The target is a 4-phosphopantetheinyl transferase family protein from Pseudomonadota, possibly a single domain of it: MRYYRQHQPQRRQSGCGSGSKKNIRALGVDIQEFLTPFPYSTLNNLFSAAEKNAILLTQPALRDQYAYSLFSAKESVLKCCYYAFDCLLELNRINITMQLNQNIFFAHILDQSINQSFSKKCKPVGHAHFDQSHVYTGIWLY
The binder is a nanobody, numbered sequentially along its chain, and the starting design reads: QVQLQESGGGLVQAGGSLRLSCAASGNVSSILGMGWYRQAPGKEREFVAAINSLGKTSYADSVKGRFTISRDNAKNTVYLQMNSLKPEDTAVYYCASLLQDYWGQGTQVTVSS

Predicted starting complex, target first:
């Protein structure tokens, strides 16, 4: 994908949970330009089975943008987990569920032990924002 | 939140034309694409046309060459120009923001023979 993927780990800040100030343990961010067509030859390397099905069910005019949105979310999770756990995930082992009407996503990591650490206190919430030509994603752990 | 409002439906003779409008309001900068679906009595809702934020369009086979989807970004409005209308085009037409699953209330189009 494009080099617009820019990220530096950041200090932890408050986030998920109740009451007191929370420190952010790790942050992942990503930006993708909607460069059509999406390279669907990479489908099996980039996406889980559930995500591939969701892409194929998406209306053709929007399919590329949806694929880029999933890809950006997965890159954000990958970067976040690398910073937090010093592990390098394969993208097709990260499953993203988008709730675009709320500008959020959830991630499930298919490796059970990593997913347990990823969701230890609460299920992390990712964010997805858009302009006409780009998607911007971010996710953090507490 | 996004609100979608259709207008332009009505009664028209076969061979005639109508133009539907769908105005979006609220958090419109997040809309990736808009489109039209239709539902005739006793049938499933079916896809008609879509346009994305980059201007790419797609059409159902049954309307290709007769219907044209377009957008006016300044007005946050999408149009469906329907030409050469047939009785089988009779339906309630719904506007939608396709990836965010926002829907309008629908506008009736009736094509008489």
């Amino acid at each position: 994908m494009r080099y617009y993927r820019q990220h530096q780990p950041q200090r932890r800040q408050s986030g998920c949970g109740s009451g007191s100030k929370k420190n952010i343990r790790a942050l992942g961010v990503d930006i993708q330009e909607f460069l059509t067509p999406f390279p669907y030859s990479t489908l099996n390397n980039l996406f889980s089975a559930a995500e591939k099905n969701a892409i194929l069910l998406t209306q053709p005019a929007l399919r590329d943008q949806y694929a880029y949105s999933l890809f950006s979310a997965k890159e954000s999770v990958l970067k976040c987990c690398y910073y937090a756990f010093d592990c390098l995930l394969e993208l097709n082992r990260i499953n993203i569920t988008m709730q675009l009407n709320q500008n959020i996503f959830f991630a499930h990591i298919l490796d059970q032990s990593i997913n347990q650490s990823f969701s230890k206190k609460c299920k992390p919430v990712g964010h997805a924002h858009f302009d006409q030509s780009h998607v911007y994603t971010g996710i953090w752990l507490y | 939140q996004v609100q979608l409002q259709e207008s332009g439906g009505g009664l028209v003779q076969a061979g005639g034309s109508l133009r539907l409008s769908c105005a979006a309001s609220g958090n419109v900068s997040s809309i990736l694409g808009m489109g039209w679906y239709r539902q005739a009595p006793g049938k499933e809702r079916e896809f008609v046309a879509a346009i994305n934020s980059l201007g790419k369009t797609s059409y159902a086979d049954s309307v290709k060459g007769r219907f044209t989807i377009s957008r006016d970004n300044a007005k946050n409005t999408v149009y469906l120009q329907m030409n050469s209308l047939k009785p089988e085009d009779t339906a309630v037409y719904y506007c939608a923001s396709l990836l965010q699953d926002y829907w309008g209330q629908g506008t009736q189009v009736t094509v008489s023979s």
The structures and the binding outcomes described here are all computed, the latter from a model's own scoring of the interface, and none has been measured.

With Asn52→Lys, the predicted affinity of the binder for the target falls sharply. Residue 52 lies in the second binding loop, CDR2. In the starting design, Asn52 uses its side chain to hydrogen-bond the backbone of the target's Ala61, and it also hydrogen-bonds and packs against the target's Gln65. With lysine the model settles on no reliable placement, so the new contacts cannot be read. A longer, positively charged side chain probably cannot replace the compact amide here. The starting design remains the baseline.

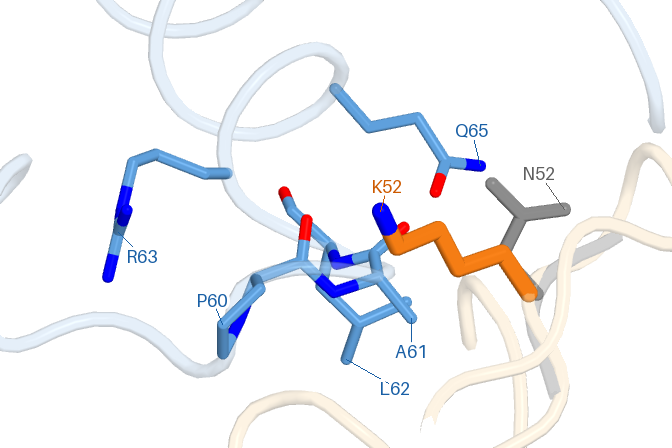
Asn52→Lys, laid onto the pose of the earlier design, with the old side chain in gray, the new one in orange and the target's Pro60, Ala61, Leu62, Arg63 and Gln65 in blue. The close-ups each come from a single predicted structure, whose polar contacts are dashed; only those that persist from model to model count as bonds in the text.

After Ser58→Asp, the predicted affinity for the target is higher, by a clear margin. Position 58 is at the far end of CDR2, where serine makes only slight contact with the target's Ala61. Aspartate hydrogen-bonds the target's Gln59 and rests against its Pro60. The likely reason is that the longer, charged side chain gives a polar glutamine a partner that serine did not. Asp58 is carried forward into the new baseline.

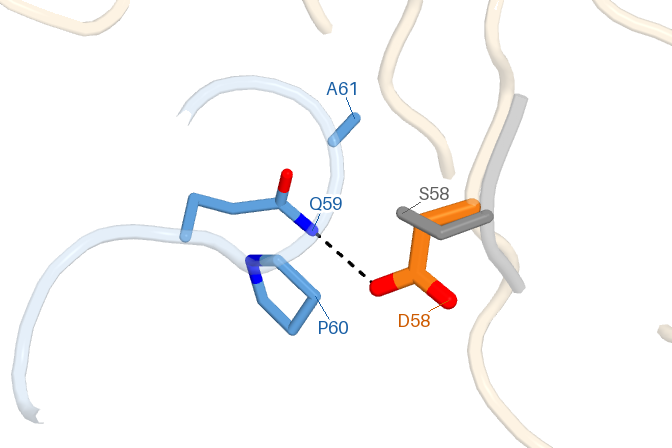
Ser58→Asp, beside the target's Gln59, Pro60 and Ala61.

It is Asp58→Phe whose consequences for binding are reported here: predicted binding worsens greatly. The mutation returns to the same CDR2 position and replaces the side chain that hydrogen-bonds the target's Gln59 and touches Pro60. The model gives no trustworthy pose for phenylalanine, so its contacts are unknown. What can be said is that an aromatic ring cannot form the hydrogen bond that aspartate's carboxylate makes, which may be part of the cost. The baseline keeps Asp58.

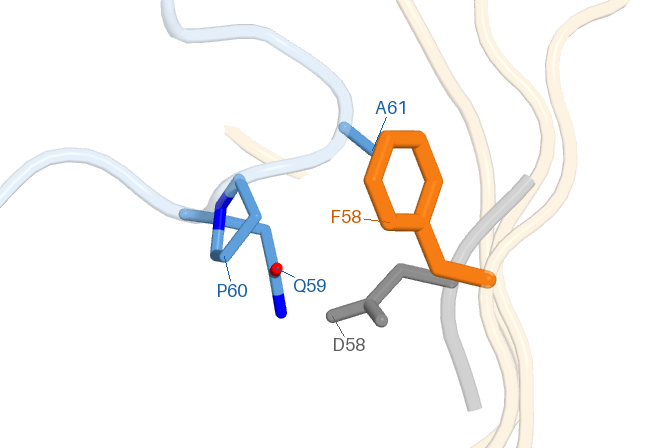
Asp58→Phe, beside the target's Gln59, Pro60 and Ala61.

The Ser29→Asn change is predicted to be neutral for binding. Residue 29 belongs to the first binding loop, CDR1, and serine there only grazes the target's Phe130. Asparagine does the same. Swapping one small polar side chain for another at the margin of the contact seems to alter little. The baseline is unchanged, with Ser29 in place.

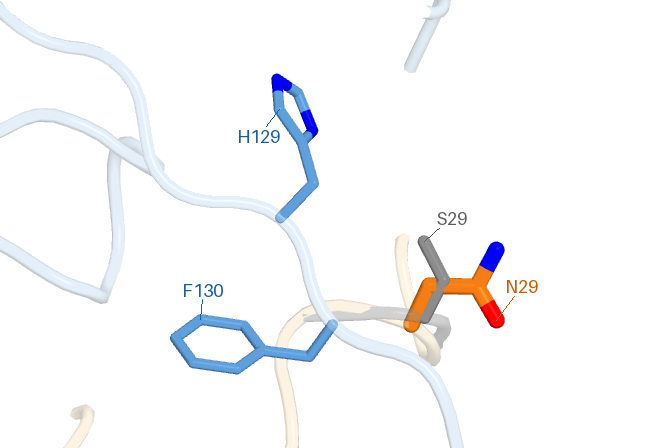
Ser29→Asn, beside the target's His129 and Phe130.

With Ser30→Phe, the predicted affinity of the binder for the target rises plainly. Residue 30 is the next along CDR1. As serine it makes only slight contact with the target's Asn103 and Phe130; as phenylalanine it packs against Phe130, Asp131 and Gln132. The binder's Leu98 also gains a contact with the target's Gln59. A large aromatic side chain probably pays off because it covers a hydrophobic phenylalanine that serine left largely exposed. The baseline now carries both Phe30 and Asp58.

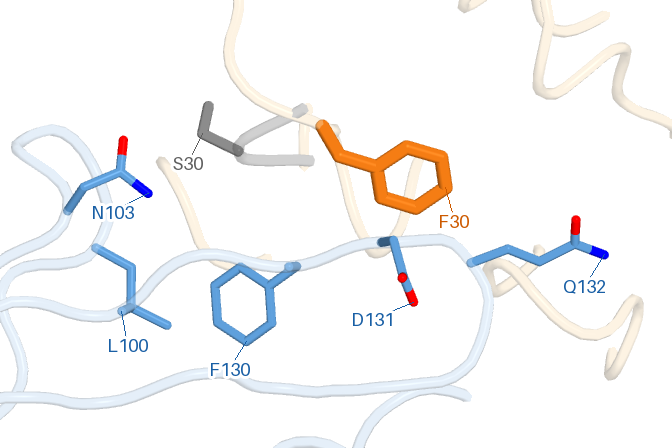
Ser30→Phe, beside the target's Leu100, Asn103, Phe130, Asp131 and Gln132.

After Ile51→Val, the predicted affinity for the target is about the same. Residue 51 is in CDR2, but neither isoleucine nor valine keeps any steady contact with the target. The two are also close in size and equally hydrophobic, so a small effect is unsurprising. The baseline retains Ile51.

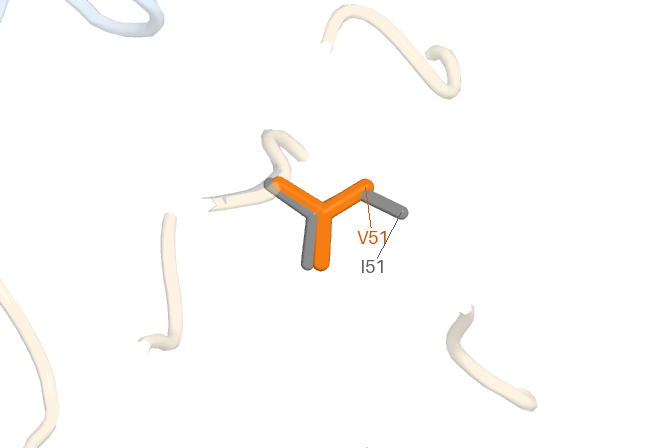
Ile51→Val, with no target residue close enough to be drawn.

It is Leu98→Met whose consequences for binding are reported here: predicted binding worsens. Residue 98 sits in the third binding loop, CDR3, where leucine packs against the target's Gln59 and Leu62. Methionine keeps Leu62 and reaches Tyr66, but gives up Gln59. Nearby, Asp58 loses its hydrogen bond to Gln59, and Ala50 its contact with the same residue. Methionine is hydrophobic too, so the loss more likely reflects these disturbed contacts around Gln59 than any change in polarity. Leu98 stays in the baseline.

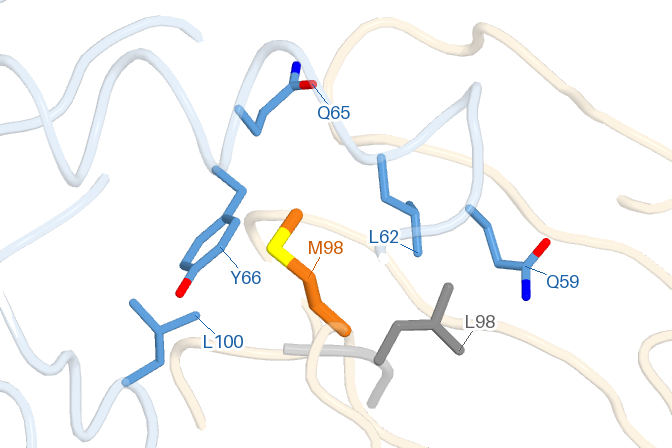
Leu98→Met, beside the target's Gln59, Leu62, Gln65, Tyr66 and Leu100.

The Gly33→Asp change is predicted to hurt binding. Glycine 33, in CDR1, has no side chain and only brushes the target's Leu62. Aspartate packs against that leucine, while Asp58 loses its hydrogen bond to Gln59 and Asn52 its contact with Leu62. A charged group pressed against a hydrophobic leucine is a plausible source of the penalty. The baseline keeps Gly33.

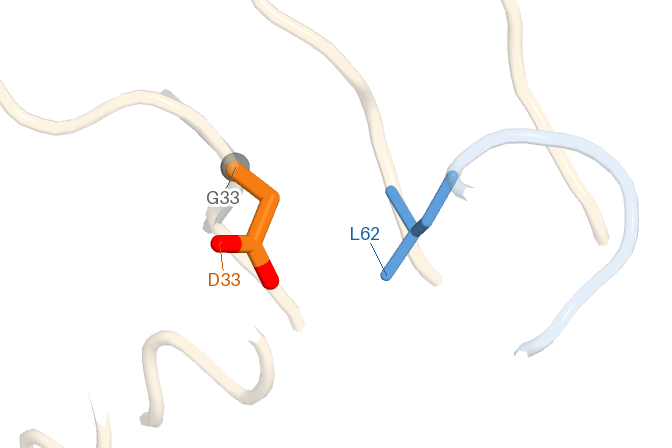
Gly33→Asp, beside the target's Leu62.

With Ser53→Asn, the predicted affinity of the binder for the target falls. Serine 53, in CDR2, hydrogen-bonds the target's Gln65 and the backbone of its Gln132, and also packs on Gln132. Asparagine retains both hydrogen bonds but packs on Gln65 instead. Elsewhere, the binder's Leu54 loses the target's Ser133, and Leu99 loses Leu100. The extra bulk may be what unsettles these neighbors, since the polar contacts themselves survive. Ser53 remains.

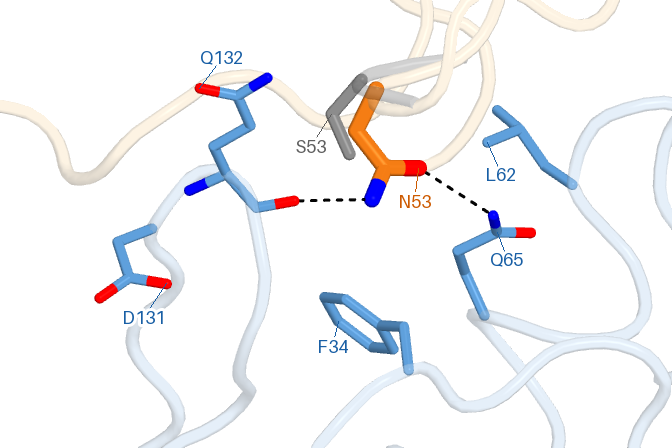
Ser53→Asn, beside the target's Phe34, Leu62, Gln65, Asp131 and Gln132.

After Phe30→Val, the predicted affinity for the target is lower. This CDR1 mutation trades the aromatic ring packed on Phe130, Asp131 and Gln132 for a short branched side chain that merely skims Phe130. Valine is hydrophobic as well, so the shortfall is probably one of size and reach. The baseline holds on to Phe30.

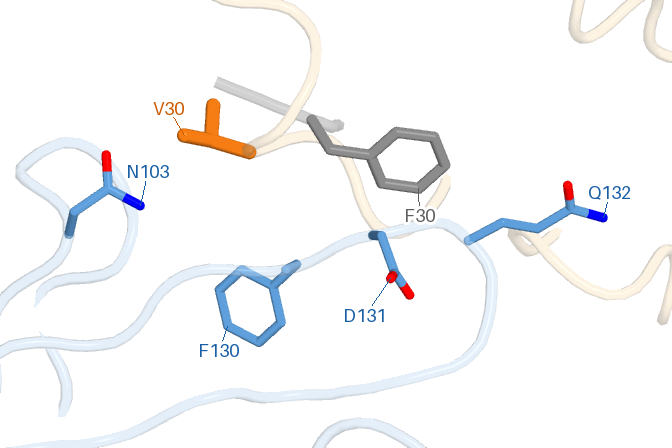
Phe30→Val, beside the target's Asn103, Phe130, Asp131 and Gln132.

It is Leu54→Pro whose consequences for binding are reported here: predicted binding worsens severely. Leucine 54, in CDR2, packs against the target's Gln132 and Ser133. Proline leaves both and touches the target's Leu35 instead, while contacts made by the binder's Leu32, Ala50 and Asn52 are also lost. Proline restricts the backbone, which could have reshaped the loop. Leu54 is kept.

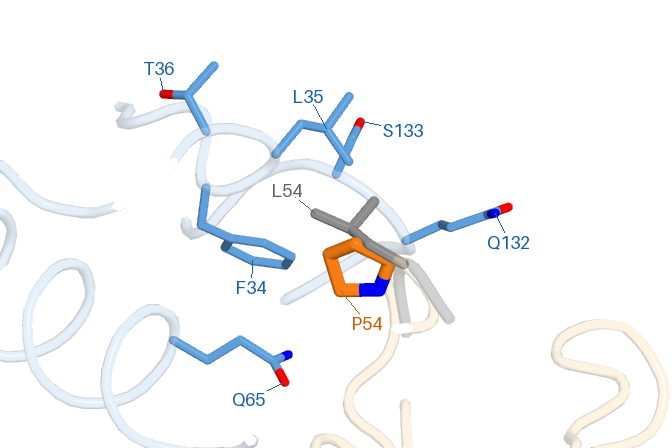
Leu54→Pro, beside the target's Phe34, Leu35, Thr36, Gln65, Gln132 and Ser133.

The Ala50→Leu change is predicted to hurt binding. Alanine 50, in CDR2, packs only on the target's Gln59; leucine keeps that contact and adds Ala61 and Leu62. Yet Asp58 exchanges its hydrogen bond to Gln59 for one to the backbone of Ala61, and Leu98 loses its contact with Gln59. The larger side chain may gain its own contacts at the expense of its neighbors'. The baseline keeps Ala50.

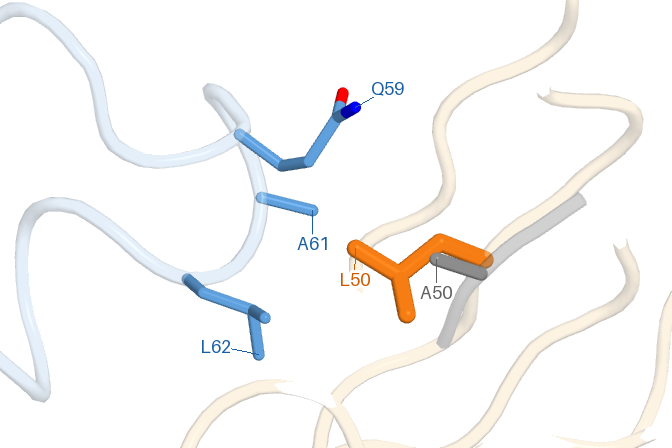
Ala50→Leu, beside the target's Gln59, Ala61 and Leu62.

With Ser53→Pro, the predicted affinity of the binder for the target falls steeply. Proline at this CDR2 position still packs on Gln65 and Gln132, but the hydrogen bonds serine made to Gln65 and to the backbone of Gln132 are gone. Proline's side chain has no polar group with which to make them, which likely explains much of the loss. Ser53 stays.

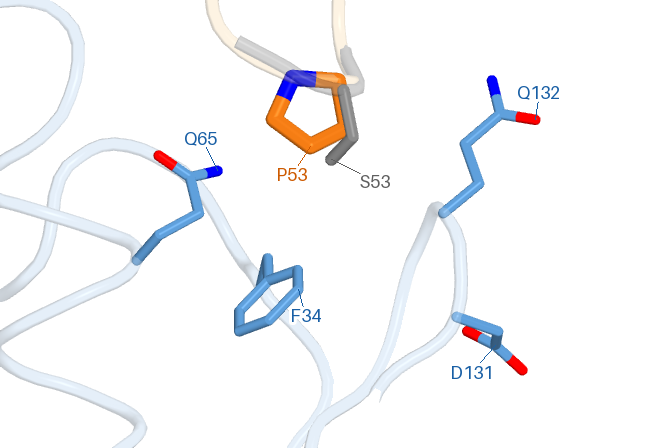
Ser53→Pro, beside the target's Phe34, Gln65, Asp131 and Gln132.

After Ser53→Arg, the predicted affinity for the target is much lower. The same serine, with its hydrogen bonds to Gln65 and the Gln132 backbone, gives way to a long, positively charged side chain. The model cannot place the complex with confidence, so there are no contacts to explain the result; arginine's size is one possible cause. The baseline is again unchanged.

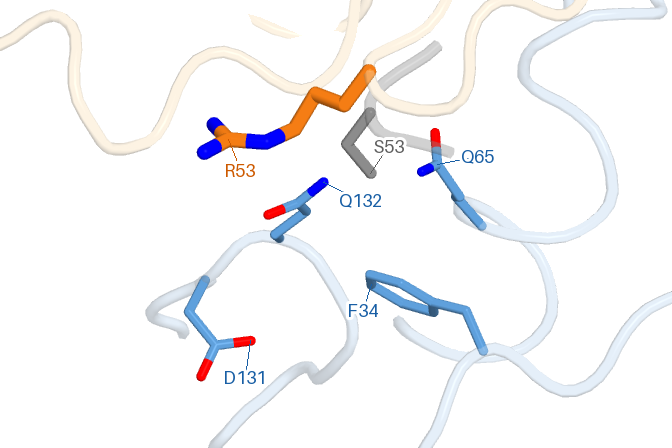
Ser53→Arg, beside the target's Phe34, Gln65, Asp131 and Gln132.

It is Gly33→Asn whose consequences for binding are reported here: predicted binding worsens markedly. Like glycine's earlier replacement in CDR1, asparagine packs on the target's Leu62, and Asp58 again loses its hydrogen bond to Gln59. Asparagine is uncharged, so charge alone cannot account for the trouble at this position; a polar side chain set against leucine may be enough. Gly33 is retained.

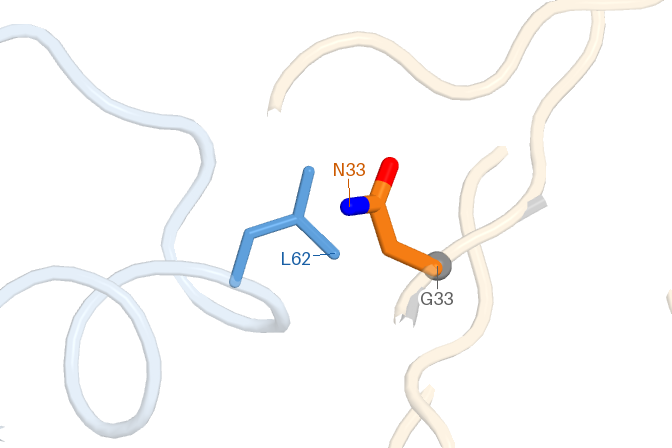
Gly33→Asn, beside the target's Leu62.

The Leu98→Ala change is predicted to hurt binding badly. Leucine 98, in CDR3, packs on the target's Gln59 and Leu62, and alanine offers far less hydrophobic surface to either. No dependable pose emerges, so the actual contacts remain unknown, though the loss of bulk is a reasonable suspect. The baseline keeps Leu98.

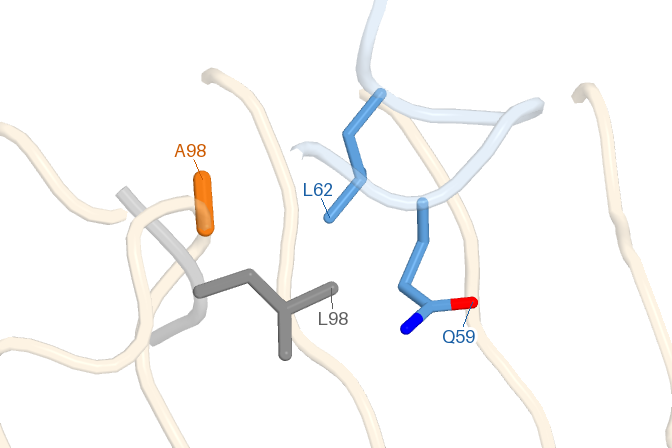
Leu98→Ala, beside the target's Gln59 and Leu62.

The best design overall is therefore the starting nanobody with two mutations, Ser58→Asp and Ser30→Phe. Its predicted affinity is far higher than that of the starting design, and its modelled interface is a confident one. Its sequence is: QVQLQESGGGLVQAGGSLRLSCAASGNVSFILGMGWYRQAPGKEREFVAAINSLGKTDYADSVKGRFTISRDNAKNTVYLQMNSLKPEDTAVYYCASLLQDYWGQGTQVTVSS

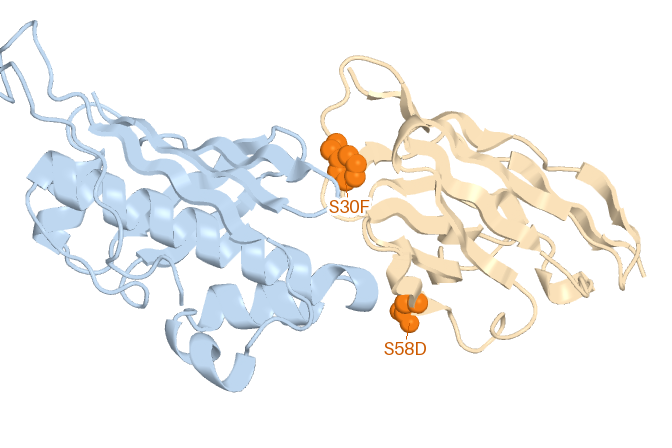
The whole final complex, with the target in pale blue, the binder in pale orange and the side chains that differ from the start, Phe30 and Asp58, as orange spheres.

Taken together, the predictions favor a binder that meets this target with hydrophobic side chains at some positions and small or polar ones at others. Position 30 wants a large aromatic to cover Phe130 and its neighbors; serine and valine both fall short. Position 98 favors leucine against Gln59 and Leu62, over both methionine and alanine. Position 54 favors leucine over proline beside Gln132 and Ser133.

The polar positions are just as particular. Position 58 favors aspartate, which can hydrogen-bond Gln59, over serine or phenylalanine. Position 52 favors asparagine over lysine, facing Ala61 and Gln65. Position 53 favors serine, small and able to hydrogen-bond; asparagine, which keeps those bonds, still does worse, so size appears to matter too.

Space is limited at positions 33 and 50, where glycine and alanine are preferred and larger side chains gain contacts of their own while neighboring ones are lost. Positions 29 and 51 tolerated the one conservative change tried at each. The things to avoid are bulk or polarity beside Leu62 at position 33, proline at 53 and 54, and long positive side chains at 52 and 53. Where the model found no reliable pose, the reasons remain guesses.